# Mutations in a nanobody directed at a PilT domain protein from Kyrpidia

Target, the Kyrpidia PilT domain protein: MAEHYWIDTNFFLRLITGDPKEMSRDAWELVSLVDRGELKLRASSIVVAECIWVLESVYEYQAEQIAAALRKYVTSDVIDFEDKQVIEGALEDYERQGVDYIDAFVARKARLSPHPRVITWDRDFRRLDVEWSRPSEVVQRIRRKPRGTE

Starting nanobody, numbered sequentially along the chain: QVKLEESGGGLVQAGGSLRLSCAASERSFSKYTMAWFRQAPGAEREFVAVINGNGRITYYADSVKGRFTISRDNAKVTVYLQMNNLKREDTAVYFCAVNETFMVPRLSLFYDYWGQGTQVTVSS

Here is the predicted structure of the unmutated complex.
Amino acid sequence: MAEHYWIDTNFFLRLITGDPKEMSRDAWELVSLVDRGELKLRASSIVVAECIWVLESVYEYQAEQIAAALRKYVTSDVIDFEDKQVIEGALEDYERQGVDYIDAFVARKARLSPHPRVITWDRDFRRLDVEWSRPSEVVQRIRRKPRGTE
Amino acid sequence: QVKLEESGGGLVQAGGSLRLSCAASERSFSKYTMAWFRQAPGAEREFVAVINGNGRITYYADSVKGRFTISRDNAKVTVYLQMNNLKREDTAVYFCAVNETFMVPRLSLFYDYWGQGTQVTVSS
């Protein structure tokens, strides 16, 4: 039976960027075991978000480049991603709508849940396919609800 | 879609040298990672070498390290594999492949487009 391991952000970054060279070599040797069915790798959805932030802020890649690279990992069998369907949709929105990845993730997560409504001040949500409200709107709506007719 | 055409294969004596070329059809070539893979009869396709878009990052399979050199000429839209000190175990069909991102992967499943392959045969 293949062993299962979780990966951290740094490991994933070595695969994605190929740098530093020795760490990337080691990471890819481990991935080759996955390809042969000898090992299984798992990733938290938070690791994906952190990787995107690093690729943007440290490596200065554009959203299109980041989405293209990460999509290859998400659609492969190499790593088993938590919330895979949400990540796939979030990457699409991140790439095409010009929104922050976290906002795209939240929108997709909410939409795929029994509670498809988001509270936010961020105008990015105009470009995301989810119901959203400002906090004051929700407070006003709840305060108008009847408590009884007494 | 990227089209790839390998050339430079052939028959060579053990200890000899050969240079493979892979011409690409895409003007955005300088943005793409390029790799060489090979497949011997009855074997699975295996990684040989990879080079990123600007040529600064390269990796080699252990079996060819020190003997093979990958390089690229972005003006000519071409990637090369210089193969020195050839051995009988280097006999294979060599394939050029493209990954349309900045990644430098070592597994074939990450490559989007592939050439037809060029045969390299190393004789005793």
């Amino acid at each position: 039976m293949a062993e299962h391991y979780w990966i951290d952000t740094n490991f994933f970054l070595r695969l994605i960027t190929g740098d530093p060279k020795e760490m990337s070599r080691d990471a890819w040797e481990l991935v080759s075991l996955v390809d042969r069915g000898e090992l299984k790798l798992r990733a938290s959805s938070i690791v994906v978000a952190e990787c995107i932030w690093v690729l943007e802020s440290v490596y200065e890649y554009q959203a299109e480049q980041i989405a293209a690279a990460l999509r290859k990992y998400v659609t492969s069998d190499v790593i088993d991603f938590e919330d895979k369907q949400v990540i796939e949709g979030a990457l699409e929105d991140y790439e095409r709508q010009g929104v922050d990845y976290i906002d795209a993730f939240v929108a997709r997560k909410a939409r795929l849940s029994p509670h498809p409504r988001v509270i936010t001040w961020d105008r990015d949500f105009r470009r995301l396919d989810v119901e959203w409200s400002r906090p004051s709107e929700v407070v006003q709506r709840i305060r108008r609800k009847p408590r009884g007719t007494e | 879609q990227v089209k790839l055409e390998e050339s430079g294969g052939g028959l060579v004596q053990a200890g000899g040298s050969l240079r493979l070329s892979c011409a690409a059809s895409e003007r955005s070539f300088s943005k793409y990672t390029m790799a060489w893979f090979r497949q011997a009869p009855g074997a699975e396709r295996e990684f040989v070498a990879v080079i990123n878009g600007n040529g600064r990052i390269t990796y080699y399979a252990d079996s060819v390290k020190g003997r093979f050199t990958i390089s690229r000429d972005n003006a000519k839209v071409t990637v090369y594999l210089q193969m020195n000190n050839l051995k009988r175990e280097d006999t294979a069909v060599y394939f050029c492949a493209v990954n349309e991102t900045f990644m430098v992967p070592r597994l074939s499943l990450f490559y989007d487009y592939w050439g037809q392959g060029t045969q390299v045969t190393v004789s005793s």

All structures and binding effects described here were computed, and none was measured.

## Step 1: V104A

The CDR3 mutation V104A underperformed the starting design in silico by a wide margin. Valine had only grazed target residues T17, G18 and W28, yet the alanine variant could not be placed reliably on the target. Such light contacts did not explain the loss, although the branched side chain may have helped shape the loop. Valine was kept.

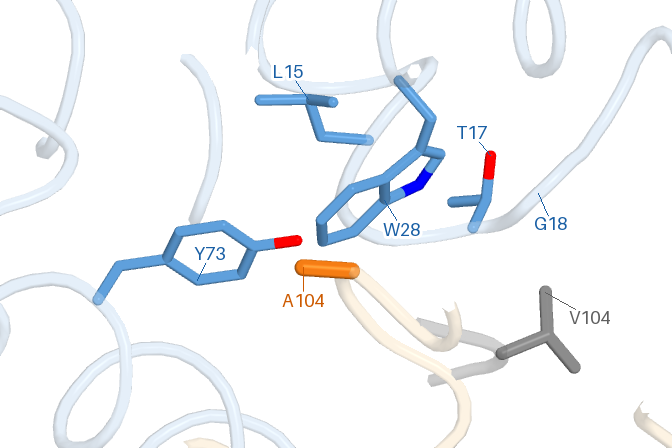
V104A laid onto the parent's pose near target T17, G18 and W28, with the old side chain gray, the new one orange and target residues blue. The close-ups each come from a single predicted structure, whose polar contacts are dashed; the description keeps to bonds found in a majority of the models.

## Step 2: F110L

With F110L, also in CDR3, the nanobody underperformed its parent in silico. The phenylalanine ring had rested against target W28, K72, Y73 and V78. Leucine preserved most of this but no longer reached V78, suggesting that a smaller, nonaromatic side chain covered the patch less well. The parent was unchanged.

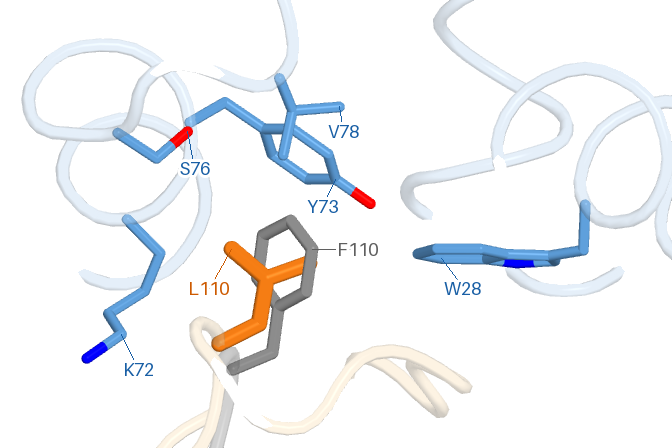
F110L among target W28, K72, Y73 and V78.

## Step 3: F102L and V104I

The CDR3 pair F102L and V104I severely underperformed in silico and was dropped. F102 had nestled among target I16, Y61, Q65 and A69, a largely nonpolar site suited to a ring. Both mutations conserved hydrophobicity, but no dependable binding mode emerged. Neither could be blamed individually.

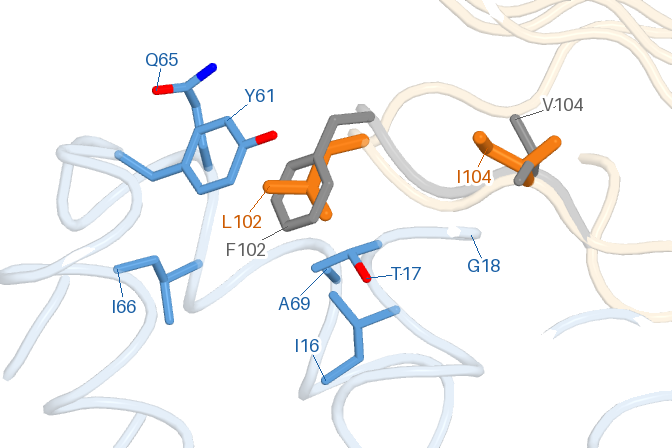
F102L and V104I beside target I16, T17, G18, Y61, Q65 and A69.

## Step 4: V104R and R106W

Combining V104R and R106W in CDR3 gave a variant that badly underperformed in silico. Both original residues had touched target W28, the valine only faintly, and the new complex was too uncertain to interpret. A long cation at 104 or a bulky indole at 106 might have been hard to accommodate. Neither was retained.

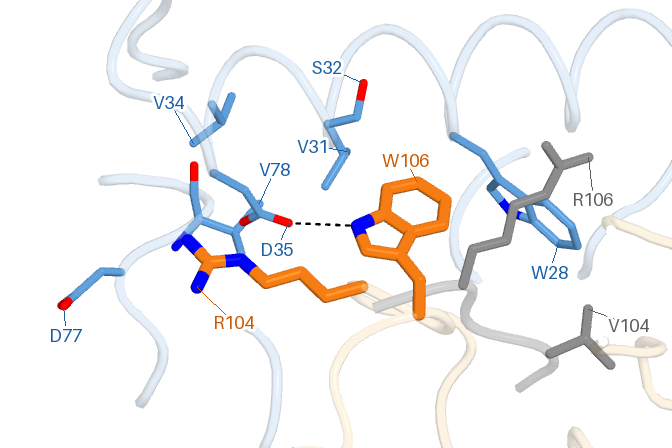
V104R and R106W near target W28, V31, D35 and V78.

## Step 5: V104P

V104P underperformed the parent in silico and was set aside. Proline sat more firmly against target T17 and G18 but lost the faint contact with W28. Elsewhere, binder Y59 leaned against target S24, binder R106 hydrogen-bonded to that serine, and framework K65 approached the like-charged target R25. The added contacts brought no net benefit, perhaps because this loop position favored valine's particular shape.

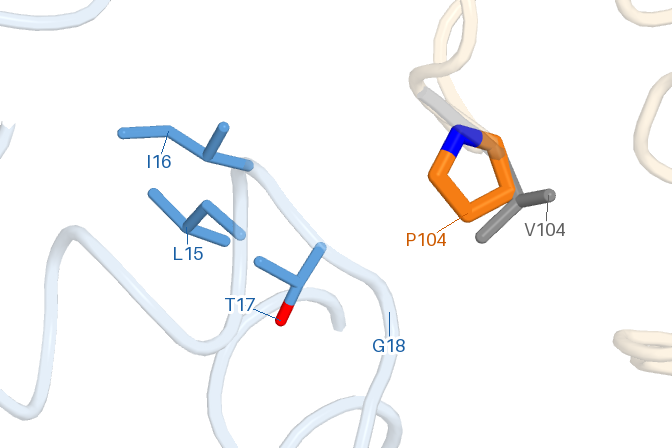
V104P next to target L15, I16, T17 and G18.

## Step 6: Y59F

In CDR2, Y59F outperformed the parent in silico. Tyrosine had lain against target G18 and K21 while hydrogen-bonding to the G18 backbone and to S24. Phenylalanine gave up those bonds and made close contact with all three residues. Binder N99 also met target K72, and binder K65 drew near target R25.

A hydroxyl must shed water to enter an interface, and its new bonds may not have repaid that cost here. The Y59F variant became the parent.

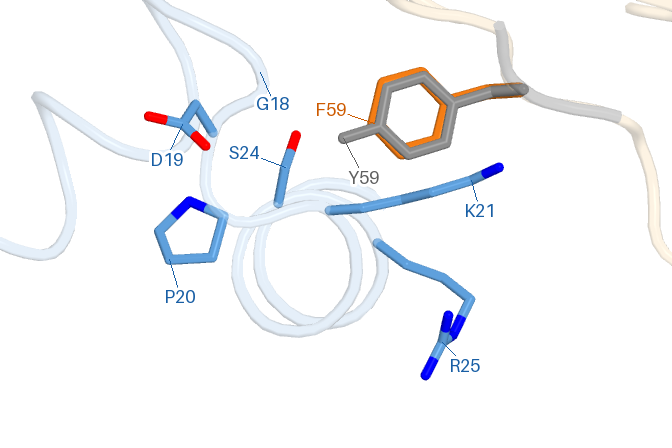
Y59F against target G18, K21, S24 and R25.

## Step 7: F102G

The CDR3 mutation F102G drastically underperformed in silico and was discarded. In this parent the ring contacted target I16, L55, Y61, Q65 and A69; with glycine, the model found no trustworthy arrangement. Removing the side chain probably vacated a hydrophobic anchoring site and loosened the loop as well.

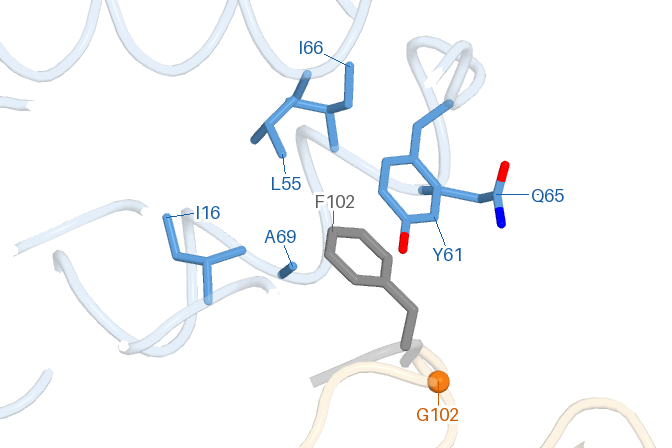
F102G at the site lined by target I16, L55, Y61, Q65 and A69.

## Step 8: M34L and N99L

Together, M34L in CDR1 and N99L in CDR3 outperformed the parent in silico. Position 34 made no lasting target contact before or after, and L99 merely brushed target K72, which asparagine had met more fully. Binder M103 gained contact with target I16 and the F110 backbone hydrogen-bonded to K72, while binder T101 withdrew from target A68, A69 and K72.

The benefit may therefore have been indirect, through a resettling of CDR3, and could not be assigned to either mutation. Both were carried forward.

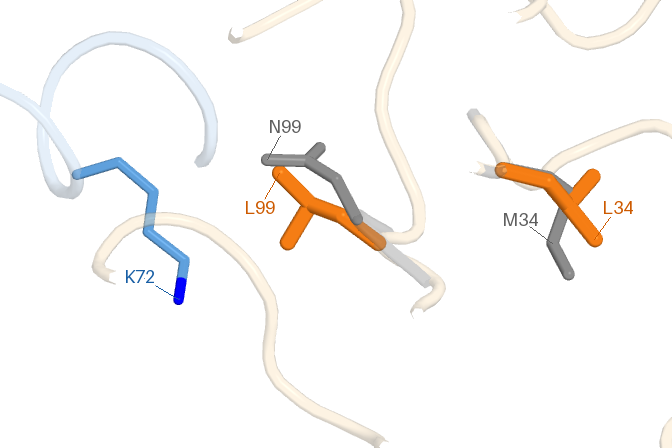
The M34L and N99L variant, with target K72.

## Step 9: L99P and F110Y

L99P with F110Y, both in CDR3, underperformed the new parent in silico by a large margin. Proline made a backbone hydrogen bond to target K72, whereas position 110 lost its own. Tyrosine retained the ring's other contacts and reached target S76, hydrogen-bonding to it. These exchanges did not readily explain the decline; strain from proline or the cost of burying a hydroxyl may have contributed. The pair was rejected.

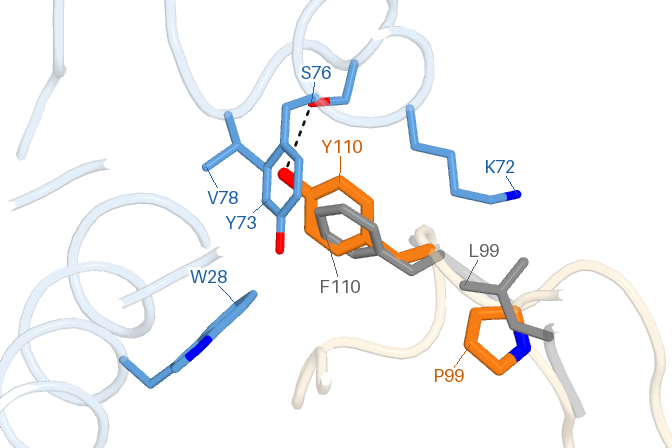
L99P and F110Y with target W28, K72, Y73, S76 and V78.

## Step 10: L109Y

Introducing L109Y into CDR3 caused the design to underperform heavily in silico. Leucine had touched V78 in a target loop, and tyrosine touched both V78 and S76. The contacts offered no clear cause, though a larger, more polar side chain may have fitted this edge poorly. Leucine stayed.

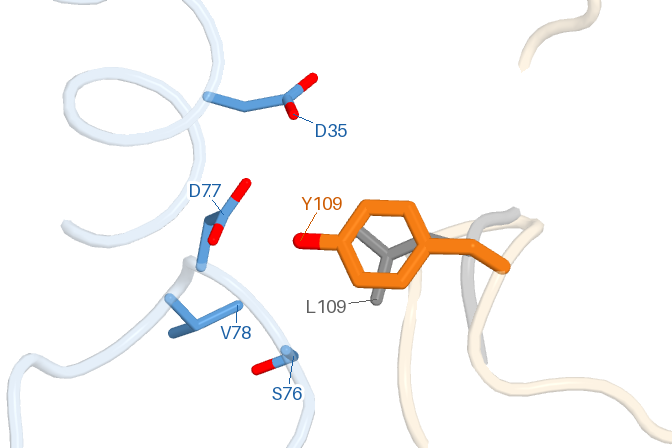
L109Y beside target D35, S76, D77 and V78.

## Step 11: F59D and F102S

A variant carrying F59D in CDR2 and F102S in CDR3 greatly underperformed in silico and went no further. The rings that had covered target G18, K21 and S24 and filled the site around I16 and Y61 gave way to small polar groups, and no credible complex was obtained. Any attraction between aspartate and K21 was apparently insufficient, although the two mutations' effects could not be separated.

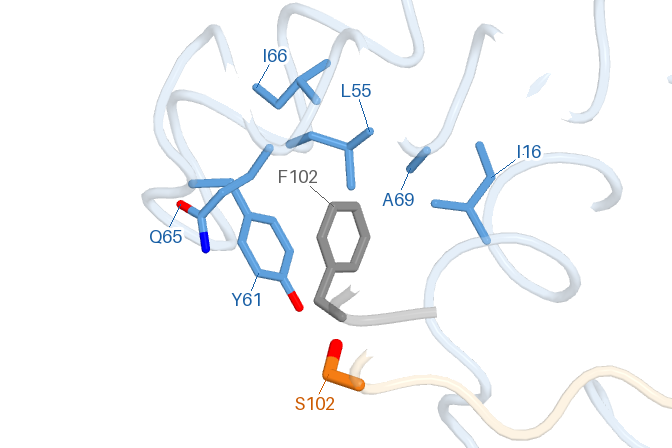
F102S near target I16, L55, Y61, Q65 and A69.

## Step 12: R106L

R106L in CDR3 roughly matched the parent in silico. Leucine lost arginine's hydrogen bond to target S24 but remained against W28, and binder F59 picked up a contact with target R25. Covering the tryptophan thus seemed to matter more than the charge or the polar bond. With no clear gain, arginine remained.

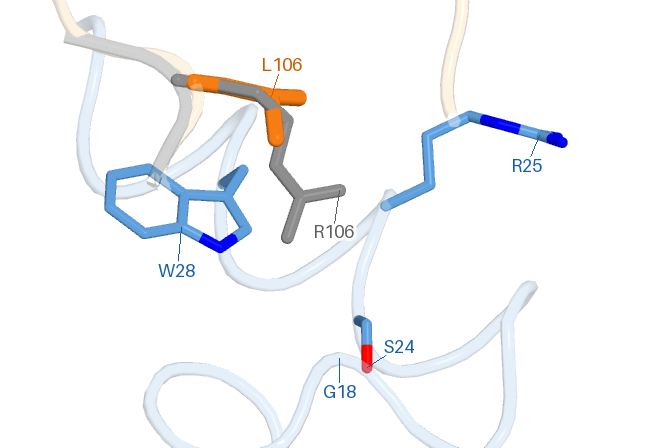
R106L near target S24, R25 and W28.

## Step 13: F102Y and D112Q

The CDR3 mutations F102Y and D112Q strongly underperformed in silico, and neither was adopted. One added a hydroxyl to the ring that had sat by target I16 and L55; the other removed the charge that had formed a salt bridge with target K72. Either could have disrupted recognition, and the predicted geometry was too unreliable to tell.

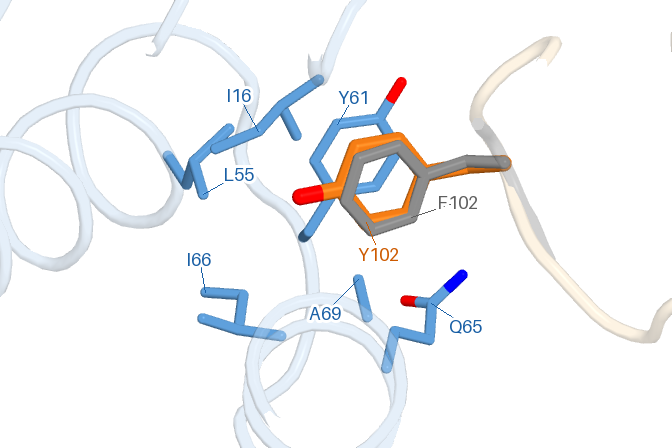
F102Y laid onto the parent's pose among target I16, L55, Y61, Q65 and A69.

## Step 14: F59L

At the CDR2 position, F59L underperformed in silico. Leucine held on to target K21 but lost G18 and S24, and binder L107 parted from target D35. Hydrophobicity alone appeared insufficient, as a flat ring spanned this surface better. Phenylalanine was retained.

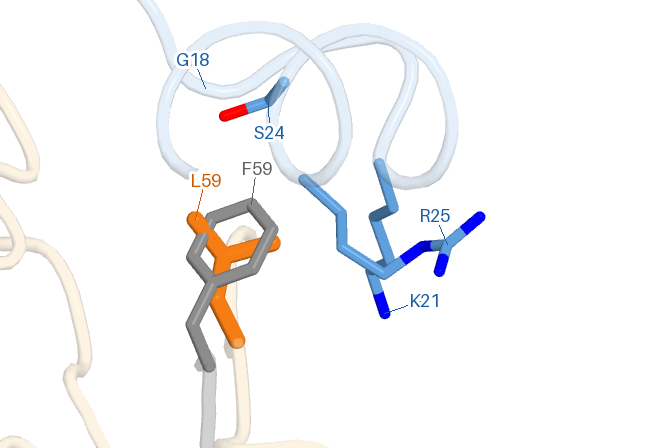
F59L facing target G18, K21, S24 and R25.

## Step 15: T58S

The CDR2 mutation T58S performed about level with the parent in silico. Both residues hydrogen-bonded to target K21 through the backbone, which plausibly made threonine's extra methyl group dispensable. The parent kept T58.

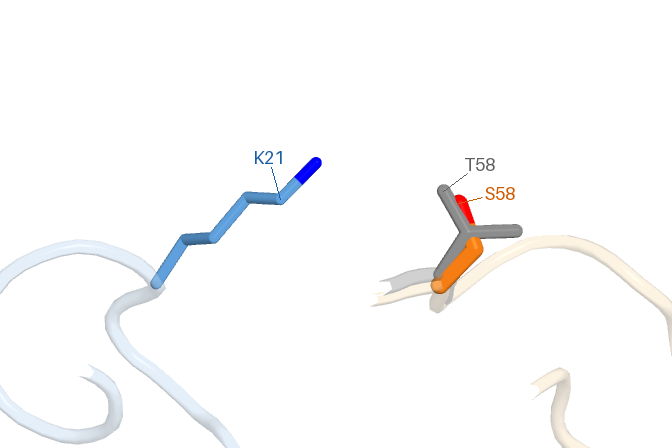
T58S beside target K21.

## Step 16: F59L and L107E

Pairing F59L in CDR2 with L107E in CDR3 produced a design that underperformed sharply in silico. L59 again reached only target K21. L107 had lain against target W28, V31 and D35, whereas glutamate kept W28, lost V31 and brought its negative charge close to D35. Binder I57 gained a contact with target D19.

Because F59L alone had cost less, glutamate probably added to the penalty through repulsion and poorer nonpolar contact. The parent stood.

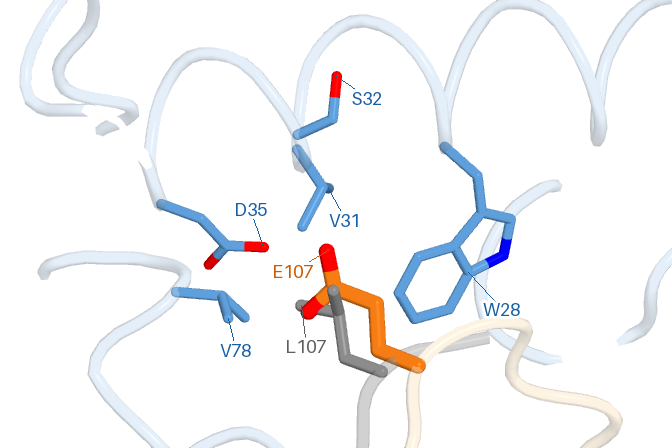
L107E near target W28, V31 and D35.

## Step 17: F110L

Applied to the parent carrying Y59F, M34L and N99L, the CDR3 mutation F110L underperformed in silico by a wide margin. Leucine kept the backbone hydrogen bond to target K72 and the contacts with K72 and Y73, but lost both W28 and V78. The penalty exceeded that in step 2, where W28 had stayed in reach, supporting a role for the ring in spanning this patch. F110 was kept.

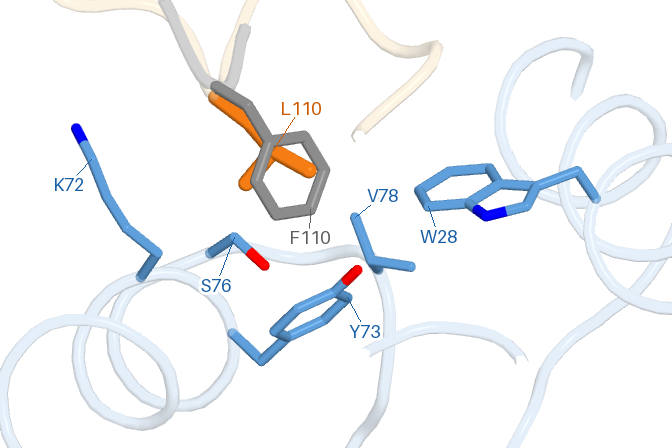
F110L surrounded by target W28, K72, Y73, S76 and V78.

## The final design

The best design carried M34L, Y59F and N99L. It far outperformed the starting nanobody in silico, and its interface was predicted with confidence.

Final sequence: QVKLEESGGGLVQAGGSLRLSCAASERSFSKYTLAWFRQAPGAEREFVAVINGNGRITFYADSVKGRFTISRDNAKVTVYLQMNNLKREDTAVYFCAVLETFMVPRLSLFYDYWGQGTQVTVSS

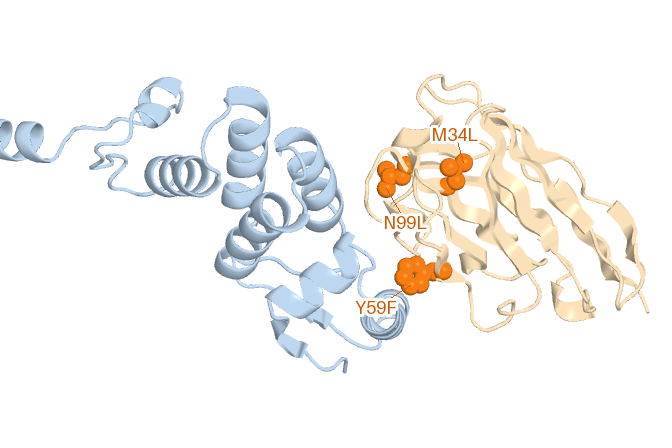
The final complex, with the target pale blue, the binder pale orange and the side chains that differ from the start as orange spheres.

## What the target favors in a binder

The predictions favored three phenylalanines on a mostly helical target surface. Binder F102 filled the site formed by target I16, L55, Y61, Q65 and A69, and every variant that replaced it fared far worse, although only glycine was tried alone. Binder F110 spanned target W28, K72, Y73 and V78. Binder F59 covered target G18, K21 and S24, where it did better than tyrosine or leucine.

Around these rings, the models favored nonpolar side chains in CDR3: valine at 104 despite its sparse contacts, leucine at 107 against target W28 and V31, and leucine at 109 against target V78. Binder M103, P105 and the D112 salt bridge to target K72 also belonged to the interface but were never tested individually. The leucines at 34 and 99 helped as a pair, while position 58 tolerated serine and position 106 tolerated leucine.

The predictions argued against shrinking the aromatic side chains, replacing V104, putting tyrosine at 109 or placing an acid beside target D35. Extra contacts and hydrogen bonds did not by themselves improve predicted binding, which seemed to depend more on well-fitted nonpolar surfaces and the loop shape that presented them.